The target is COX assembly mitochondrial protein from Streptophyta, in a sequence that may be a single domain of it.

Target sequence: MDLGRAREEILRKKEEEALRSKMKARALKECKTTLTAFAECARGRTISVVWACKAQSREMNECLHQYTNDEVFEQQKQDYMNQRRAQNESE

Starting design, a nanobody: EVQLVESGGGLVQTGDSLRLSCAASGSLLGFYDMAWFRQAPGKQRELVARVYLDGGTKYADFAKVRFTISRDTAKQTVYLQMSSLRPEDTAVYYCAVEIFVDSYWGQGTQVTVSS

Backbone model:
């Protein structure tokens, strides 16, 4: 197997971890409205937040799932690998 | 630390029903969803159904009619009732706990549907 070709076709573990961290960070950014709504509901509550803020938690979690699913990660991987390939060619 | 144990998988025939169970061990503090995913050989893992803390649900299109997800929050357990099973439902079924931006997965339980 050509080691250079194998590296171009797969993601290293460190690269994968970095991409997952970026995906999670984007989710938090994109879901700021629902995160804020949950935070407002939770303000001043302790244990009652579990009962009182279920709807806000659901809306927040639904938003987060839109940005942290396998389909989003696979697209992010493809975009990263395309950029890495283009950078290698321009040198 | 969260550990998930799935059970209820097996070999069944077309048209049969099967009930999957998954219990999460460890302390789950805060807000979490529970879900079932499945992965057939050579395919990407896909959502089957999700149940939220408030009891709301979301189903994949293939599951809307034939499958029912439910949870027992006190037991930290999620169930998947599968009816009218077809060979294309053959897959490893994974239980997941979804907390914020993180997911925790079980080892999976094999469901095989013969024609």
């Amino acid at each position: 197997m050509d080691l250079g070709r194998a590296r171009e076709e797969i993601l290293r573990k460190k690269e994968e971890e970095a991409l997952r961290s970026k995906m999670k960070a984007r989710a938090l950014k994109e879901c700021k409205t629902t995160l804020t709504a949950f935070a407002e509901c939770a303000r001043g509550r302790t244990i009652s937040v579990v009962w009182a803020c279920k709807a806000q938690s659901r809306e927040m979690n639904e938003c987060l799932h839109q940005y942290t699913n396998d389909e989003v990660f696979e697209q992010q991987k493809q975009d990263y690998m395309n950029q890495r390939r283009a950078q290698n060619e321009s040198e | 630390e969260v550990q998930l144990v799935e059970s209820g998988g097996g070999l069944v025939q077309t048209g049969d029903s099967l009930r999957l169970s998954c219990a999460a061990s460890g302390s789950l503090l805060g807000f979490y969803d529970m879900a079932w995913f499945r992965q057939a050989p050579g395919k990407q893992r896909e959502l089957v159904a999700r149940v939220y803390l408030d009891g709301g649900t979301k189903y994949a299109d293939f599951a809307k009619v034939r499958f029912t997800i439910s949870r027992d929050t006190a037991k930290q357990t999620v169930y998947l009732q599968m009816s009218s099973l077809r060979p294309e439902d053959t897959a490893v079924y994974y239980c997941a706990v979804e907390i914020f931006v993180d997911s925790y997965w079980g080892q999976g339980t094999q469901v095989t549907v013969s024609s």

A structure prediction model supplied every structure and effect described here; none was measured, and real binding may differ.

## Design 1: Arg50Tyr and Tyr52Glu

Two CDR2 replacements, Arg50Tyr and Tyr52Glu, were made together in the starting design (residues are numbered sequentially along each chain). Predicted binding was far weaker, so the starting design remained the running best. In it, the binder's Arg50 hydrogen-bonded to the target's His65 and rested against it, while Tyr52 lay against the target's Arg58 and Glu62. With both changed, the model no longer placed the binder with confidence, so no new contacts can be read. Charge may be part of the reason, since Glu52 would bring a negative group near the target's own Glu62. The pair was tested only together, so neither replacement can be blamed alone.

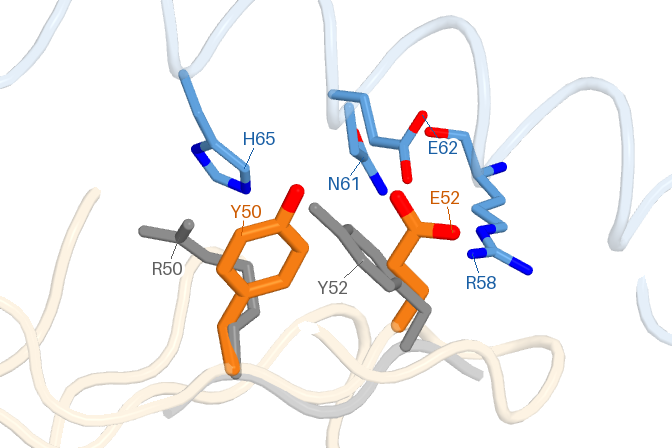
Arg50Tyr and Tyr52Glu laid onto the earlier design's pose, with the old side chains in gray, the new ones in orange and the target's Arg58, Asn61, Glu62 and His65 in blue. Dashes in these pictures mark polar contacts in a single prediction; the text goes by what most predictions agree on, which may be fewer bonds.

## Design 2: Asp33Gln and Leu53Tyr

The next design returned to the starting sequence and carried Asp33Gln in CDR1 with Leu53Tyr in CDR2. Together they were predicted to weaken binding greatly, and the starting design was kept. Asp33 had hydrogen-bonded to the target's Asn61 and His65, a polar patch. Leu53 had made only slight contact with the target's Val50 and Lys54. Neither new side chain was given a reliable position. Gln is still polar, but it is longer than Asp and uncharged, which may have upset a closely fitted polar contact. The contribution of Tyr53 cannot be separated from that of Gln33.

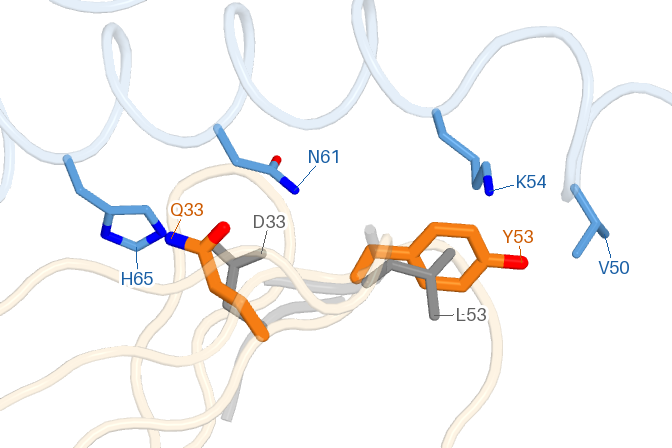
Asp33Gln and Leu53Tyr, shown with the target's Val50, Lys54, Asn61 and His65.

## Design 3: Leu53Phe and Thr57Ile

Position 53 was changed again, this time as Leu53Phe, alongside Thr57Ile, also in CDR2. This pair was predicted to strengthen binding, and the design became the running best. Where Leu53 had only grazed the target's Val50 and Lys54, Phe53 settled against Val50. Thr57 had lightly touched the target's Arg58, and Ile57 held no lasting contact at all. The larger, nonpolar Phe ring probably covered Val50 better than Leu did. That makes Phe53 the likelier source of the gain, but the two replacements were not tested apart.

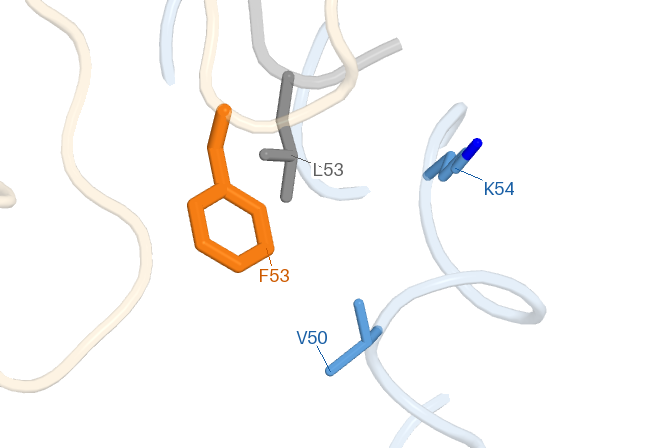
Leu53Phe, shown with the target's Val50 and Lys54.

## Design 4: Asp54Glu

A single CDR2 replacement, Asp54Glu, was then made in the new running best. It was predicted to weaken binding by a large margin and was not carried forward. The binder's Asp54 had sat against the target's Lys54 and Arg58, forming a salt bridge with the latter. Glu keeps the negative charge, so loss of charge cannot be the explanation. It is longer, however, and the extra length may not have suited the loop as it stood in this design. The model gave no dependable placement for Glu54, which leaves that reading tentative.

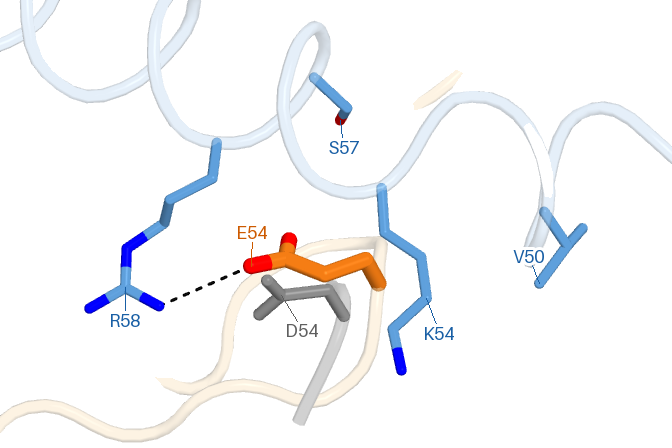
Asp54Glu, shown with the target's Val50, Lys54, Ser57 and Arg58.

## Design 5: Leu29Gly and Ile57Thr

Leu29Gly in CDR1 was combined with Ile57Thr in CDR2, the second restoring the residue found in the starting design. Predicted binding was much weaker, and the running best stood. The contacts do not explain this. Neither Leu29 nor Ile57 had held a steady contact with the target, and neither did Gly29 or Thr57. The one recorded difference was a gain, with the binder's Phe53 now also reaching the target's Ser57. Residues away from the interface can still affect how a loop is held, but nothing here shows that this happened.

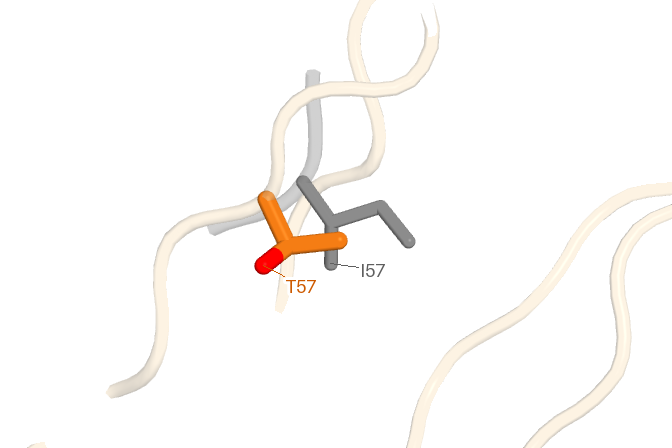
Ile57Thr, with no target residue close enough to be drawn.

## Design 6: Leu29Gly and Asp54Glu

Here Leu29Gly was paired with Asp54Glu, again in the running best. The combination was predicted to weaken binding strongly, and it was set aside. Leu29 had touched nothing on the target, while Asp54 had kept its salt bridge to the target's Arg58 and its contact with the target's Lys54. Neither replacement received a trustworthy position. Asp54Glu had already fared badly alone in this same background, so its longer side chain may again have been a poor fit. Whether Gly29 added to the harm cannot be told.

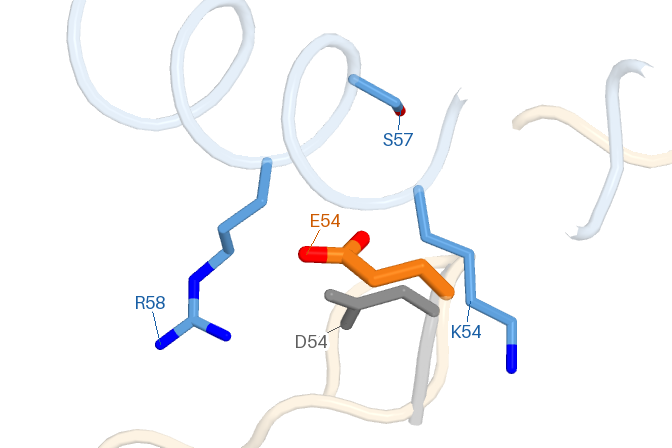
Asp54Glu laid onto the earlier design's pose, with the target's Lys54, Ser57 and Arg58.

## Design 7: Arg50Thr, Asp54Trp and Phe100Met

Three replacements were made at once: Arg50Thr and Asp54Trp in CDR2, and Phe100Met in CDR3. Predicted binding was far weaker, and the running best was unchanged. Arg50 had rested on the target's His65. Asp54 had paired with the target's Arg58, and Phe100 had filled a nonpolar area formed by the target's Leu28, Leu35 and Leu64. The predicted arrangement was lost once all three changed. Trp54 has no charge to offer Arg58, which may have contributed, but this design cannot divide the damage among its three replacements.

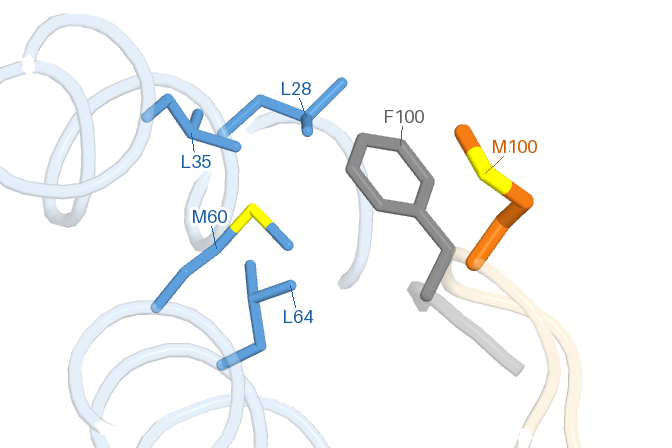
Phe100Met laid onto the earlier design's pose, with the target's Leu28, Leu35, Met60 and Leu64.

## Design 8: Asp33Val, Tyr52Ser and Phe53Trp

This design joined Asp33Val in CDR1 to Tyr52Ser and Phe53Trp in CDR2. It was predicted to weaken binding greatly, leaving the running best in place. Asp33 had hydrogen-bonded to the target's Asn61 and His65, Tyr52 had covered Arg58 and Glu62, and Phe53 had lain on Val50. None of the new side chains could be placed with confidence. Val has a nonpolar side chain that cannot hydrogen-bond to Asn61 or His65, a plausible part of the loss. The other two replacements may have mattered as much.

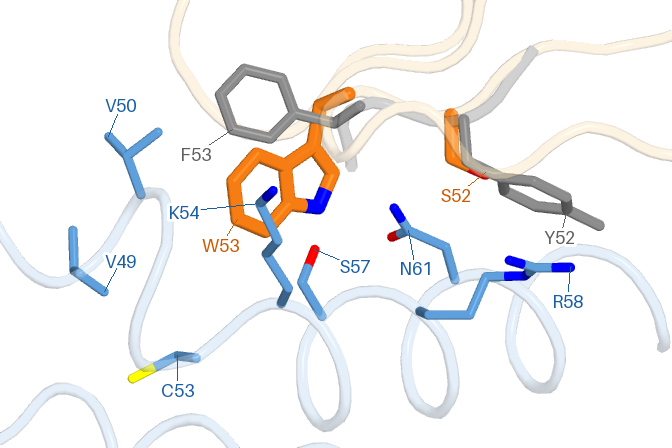
Tyr52Ser and Phe53Trp laid onto the earlier design's pose, with the target's Val49, Val50, Cys53, Lys54, Ser57, Arg58 and Asn61.

## Design 9: Phe53Trp

Phe53Trp was next tested by itself in the running best. Predicted binding was again far weaker, and Phe53 was retained. Since nothing else differed, this result belongs to position 53 alone. Phe53 had lain against the target's Val50, and Trp53 was given no reliable position there. Both side chains are aromatic, so the difference is more likely one of size: the bulkier Trp may not have fitted where Phe did.

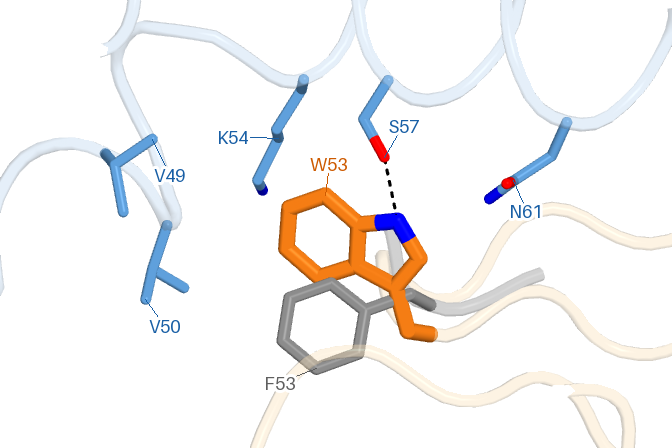
Phe53Trp, shown with the target's Val49, Val50, Lys54, Ser57 and Asn61.

## Design 10: Leu29Gly, Asp33Asn and Ile57Thr

Leu29Gly and Ile57Thr returned, now joined by Asp33Asn in CDR1. The three together were predicted to strengthen binding, and this design became the running best. Asn33 kept the hydrogen bond to the target's Asn61 but not the one to His65. Elsewhere, the binder's Phe53 gained contact with the target's Phe38 and Ser57, and Tyr52 moved from Glu62 towards Asn61. Phe100 gave up Leu28 and Leu35.

Design 5 had carried the other two replacements without Asp33Asn and was predicted to be much weaker, so in this setting Asn33 made the difference. Asn is about the size of Asp but uncharged, which may have suited the site better.

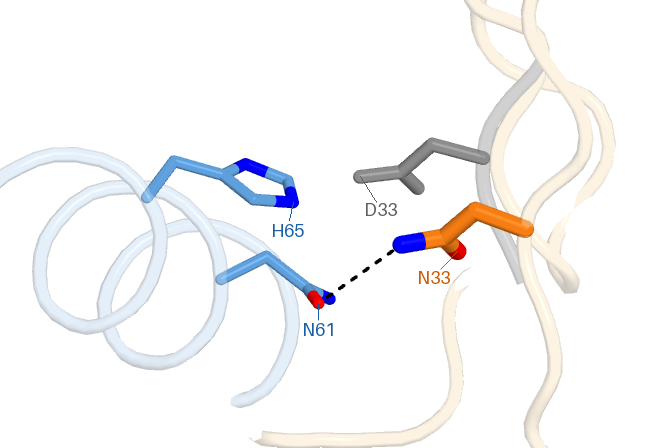
Asp33Asn, shown with the target's Asn61 and His65.

## Design 11: Val101Gly

One CDR3 replacement, Val101Gly, was made in the new running best. It was predicted to weaken binding severely and was dropped. Val101 had nestled among the target's Lys24, Leu28 and Thr68. Gly has no side chain with which to fill that space, and the binder's position became uncertain. Losing this small nonpolar contact is the simplest explanation, though the added flexibility of Gly could also have played a part.

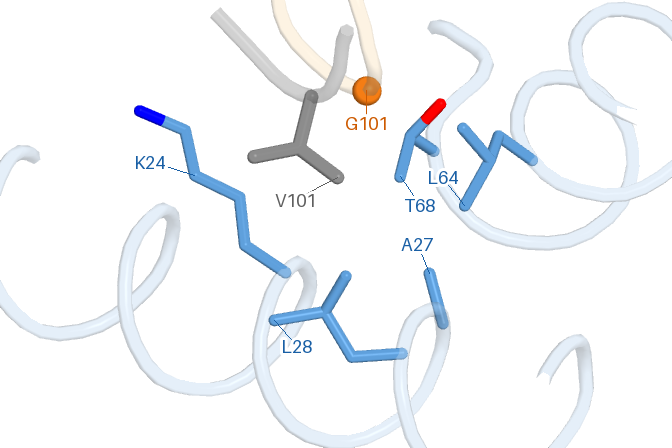
Val101Gly, shown with the target's Lys24, Ala27, Leu28, Leu64 and Thr68.

## Design 12: Phe31Ile, Tyr52His and Asp54Asn

Phe31Ile in CDR1 was combined with Tyr52His and Asp54Asn in CDR2. Predicted binding was far weaker, and none of the three was carried forward. Phe31 had covered the target's Phe38 and Val49, and Tyr52 had rested on Arg58 and Asn61. Asp54 had touched Val50 and Lys54 while pairing with Arg58. The model offered no dependable picture of the replacements. Ile and His are both smaller than the aromatic residues they replaced, so lost coverage may be involved, but the three effects cannot be separated.

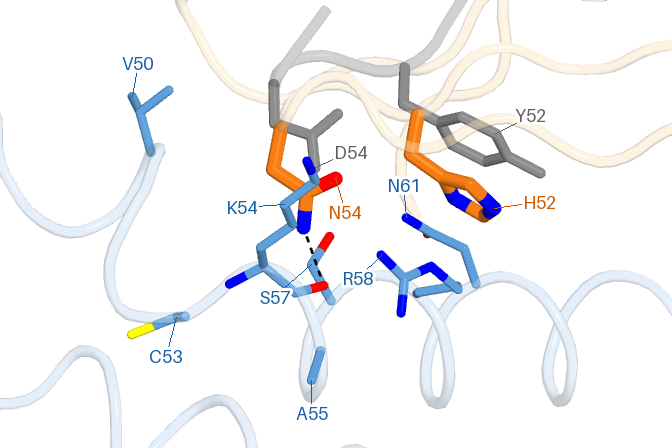
Tyr52His and Asp54Asn, shown with the target's Val50, Cys53, Lys54, Ala55, Ser57, Arg58 and Asn61.

## Design 13: Glu98Leu

Glu98Leu, in CDR3, was tested alone. It was predicted to weaken binding by a wide margin, so Glu98 stayed in the running best. Glu98 had both hydrogen-bonded to the target's His65 and lain against it. Leu can offer nonpolar contact, but its side chain cannot form a hydrogen bond. That lost polar partnership probably accounts for at least some of the effect, although Leu98 itself was not confidently placed.

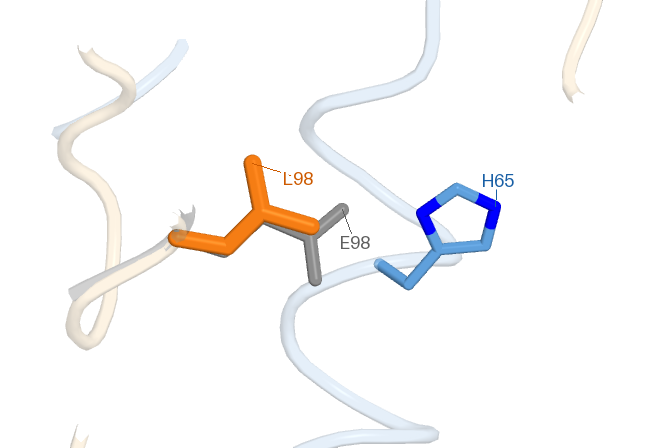
Glu98Leu, shown with the target's His65.

## Design 14: Lys58Ser and Asp102Phe

Lys58Ser in CDR2 was paired with Asp102Phe in CDR3. Predicted binding fell sharply, and the running best was kept. The binder's Lys58 had no steady contact with the target at this stage, whereas Asp102 formed a salt bridge with the target's Lys24. Phe carries no charge and cannot replace that attraction, a likely contributor to the loss. With two replacements and no reliable pose, the role of Ser58 remained open.

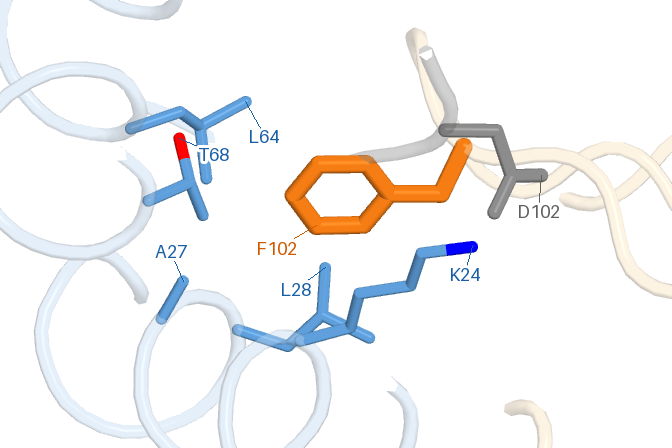
Asp102Phe, shown with the target's Lys24, Ala27, Leu28, Leu64 and Thr68.

## Design 15: Asp102Phe

Asp102Phe was then made without the change at position 58. On its own it was still predicted to weaken binding greatly, and Asp102 was retained. This shows that the replacement was harmful in the model without any help from Ser58. The salt bridge between the binder's Asp102 and the target's Lys24 was the contact at stake. Replacing a negative side chain with a large nonpolar one beside a positive Lys is a probable cause.

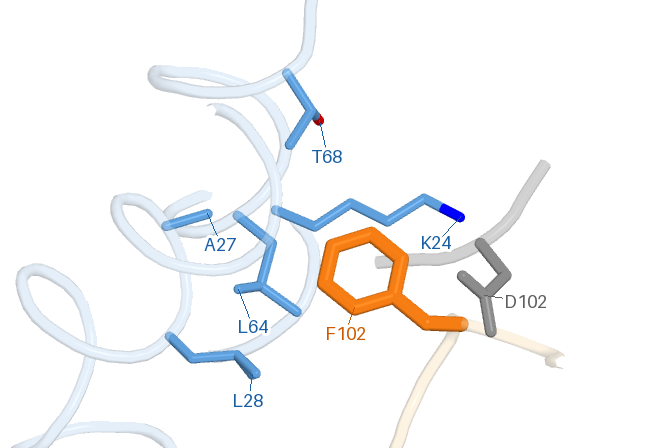
Asp102Phe as a single replacement, shown with the target's Lys24, Ala27, Leu28, Leu64 and Thr68.

## Design 16: Asp54Glu

Asp54Glu was tried once more, now alone in the background containing Gly29, Asn33, Phe53 and Thr57. Predicted binding was stronger, and the design became the running best. Glu54 kept its contacts with the target's Val50 and Lys54 but gave up the salt bridge to Arg58. In return, the binder's Tyr52 hydrogen-bonded to the target's Glu62, and the binder's Lys58 formed a salt bridge with the same residue. These new polar links may have more than repaid the lost one. The same replacement had failed in earlier backgrounds, so its value evidently depended on its surroundings.

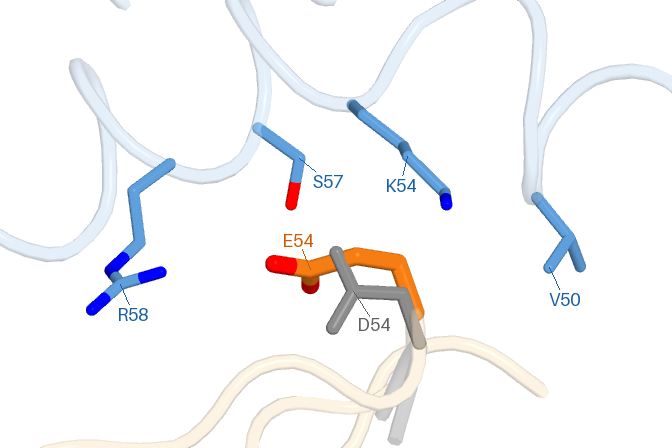
Asp54Glu, shown with the target's Val50, Lys54, Ser57 and Arg58.

## Design 17: Gly56Ile

Gly56Ile, in CDR2, was made in this running best. It was predicted to weaken binding strongly and was rejected. Position 56 itself changed little, with both Gly and Ile only brushing the target's Arg58. The losses were at its neighbors: Tyr52 no longer lay on Arg58 or hydrogen-bonded to Glu62, and the binder's Lys58 lost its salt bridge with Glu62. Ile is much bulkier than Gly and may have disturbed the loop that held those residues in place.

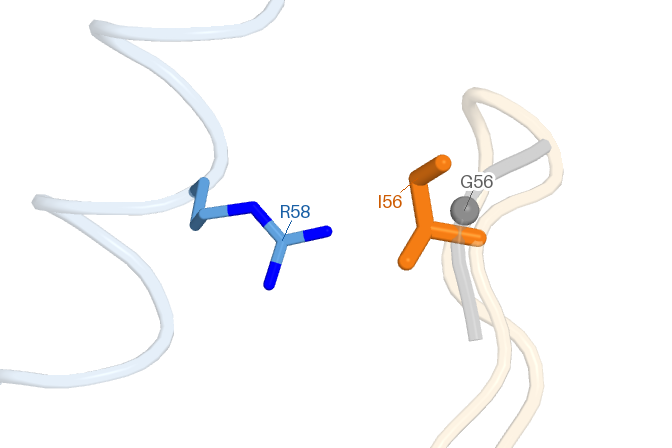
Gly56Ile, shown with the target's Arg58.

## Design 18: Arg50Pro and Phe53Gly

Two more CDR2 replacements, Arg50Pro and Phe53Gly, were made together. Predicted binding was far weaker, and the running best did not change. Arg50 had rested on the target's His65, and Phe53 on Phe38 and Ser57. Gly53 has no side chain to cover those residues, and Pro50 lacks the long, charged side chain of Arg. Either loss could have been damaging, but the model gave no firm placement and the pair was not separated.

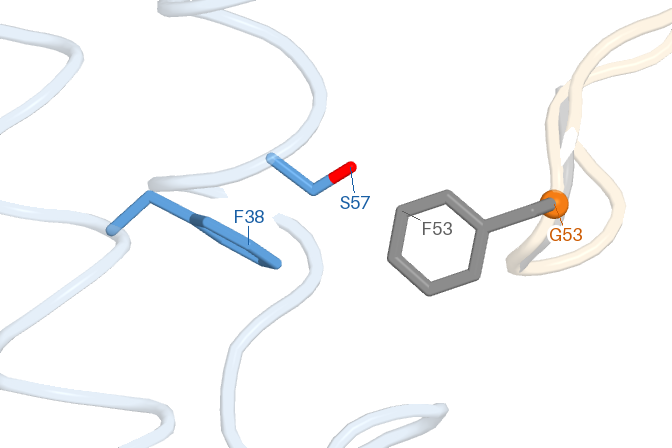
Phe53Gly laid onto the earlier design's pose, with the target's Phe38 and Ser57.

## The best design

The overall best was design 16, which differed from the starting sequence by Leu29Gly, Asp33Asn, Leu53Phe and Asp54Glu. Its predicted binding was far stronger than that of the starting design, though confidence in the modelled interface was only moderate.

Sequence of the best design: EVQLVESGGGLVQTGDSLRLSCAASGSLGGFYNMAWFRQAPGKQRELVARVYFEGGTKYADFAKVRFTISRDTAKQTVYLQMSSLRPEDTAVYYCAVEIFVDSYWGQGTQVTVSS

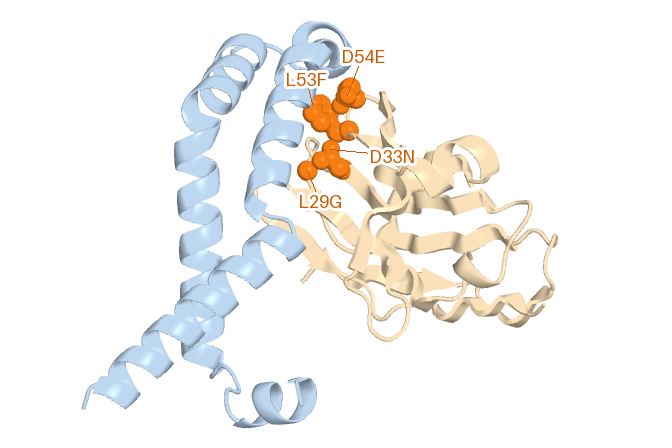
The whole complex, with the target in pale blue, the binder in pale orange and the side chains that differ from the start as orange spheres.

## What this target wants from a binder

The predictions favored a binder that combined nonpolar cover with well-matched polar and charged partners. In CDR3, Val101 suited the space by the target's Lys24, Leu28 and Thr68, Asp102 answered Lys24, and Glu98 served His65. Single replacements by Gly, Phe and Leu, respectively, were each predicted to be very harmful. Phe100 covered the target's Met60 and Leu64, but its only replacement, Met, came with two others.

In CDR2, position 53 favored Phe, which lay on the target's Phe38 and Ser57. Trp alone was predicted to be much worse, while Tyr and Gly failed only in company. An acid suited position 54, but the choice between Asp and Glu depended on the rest of the design. Gly56 is best left small. Tyr52 and Lys58 partnered the target's Glu62, and Arg50 rested on His65. Every change at these three positions came with others, so the case for keeping them is reasonable but not isolated.

In CDR1, position 33 favored a short polar side chain, with Asn preferred over Asp once Gly29 and Thr57 were present. Phe31 covered the target's Phe38 and Val49, though it was changed only within a group. The framework's Arg45, never altered, formed a salt bridge with the target's Asp70.

The predictions therefore advise against removing the charge facing Lys24, stripping side chains from the nonpolar contacts, or adding bulk at positions 53 and 56. They also suggest retesting a failed replacement after its neighbors change, as Asp54Glu showed.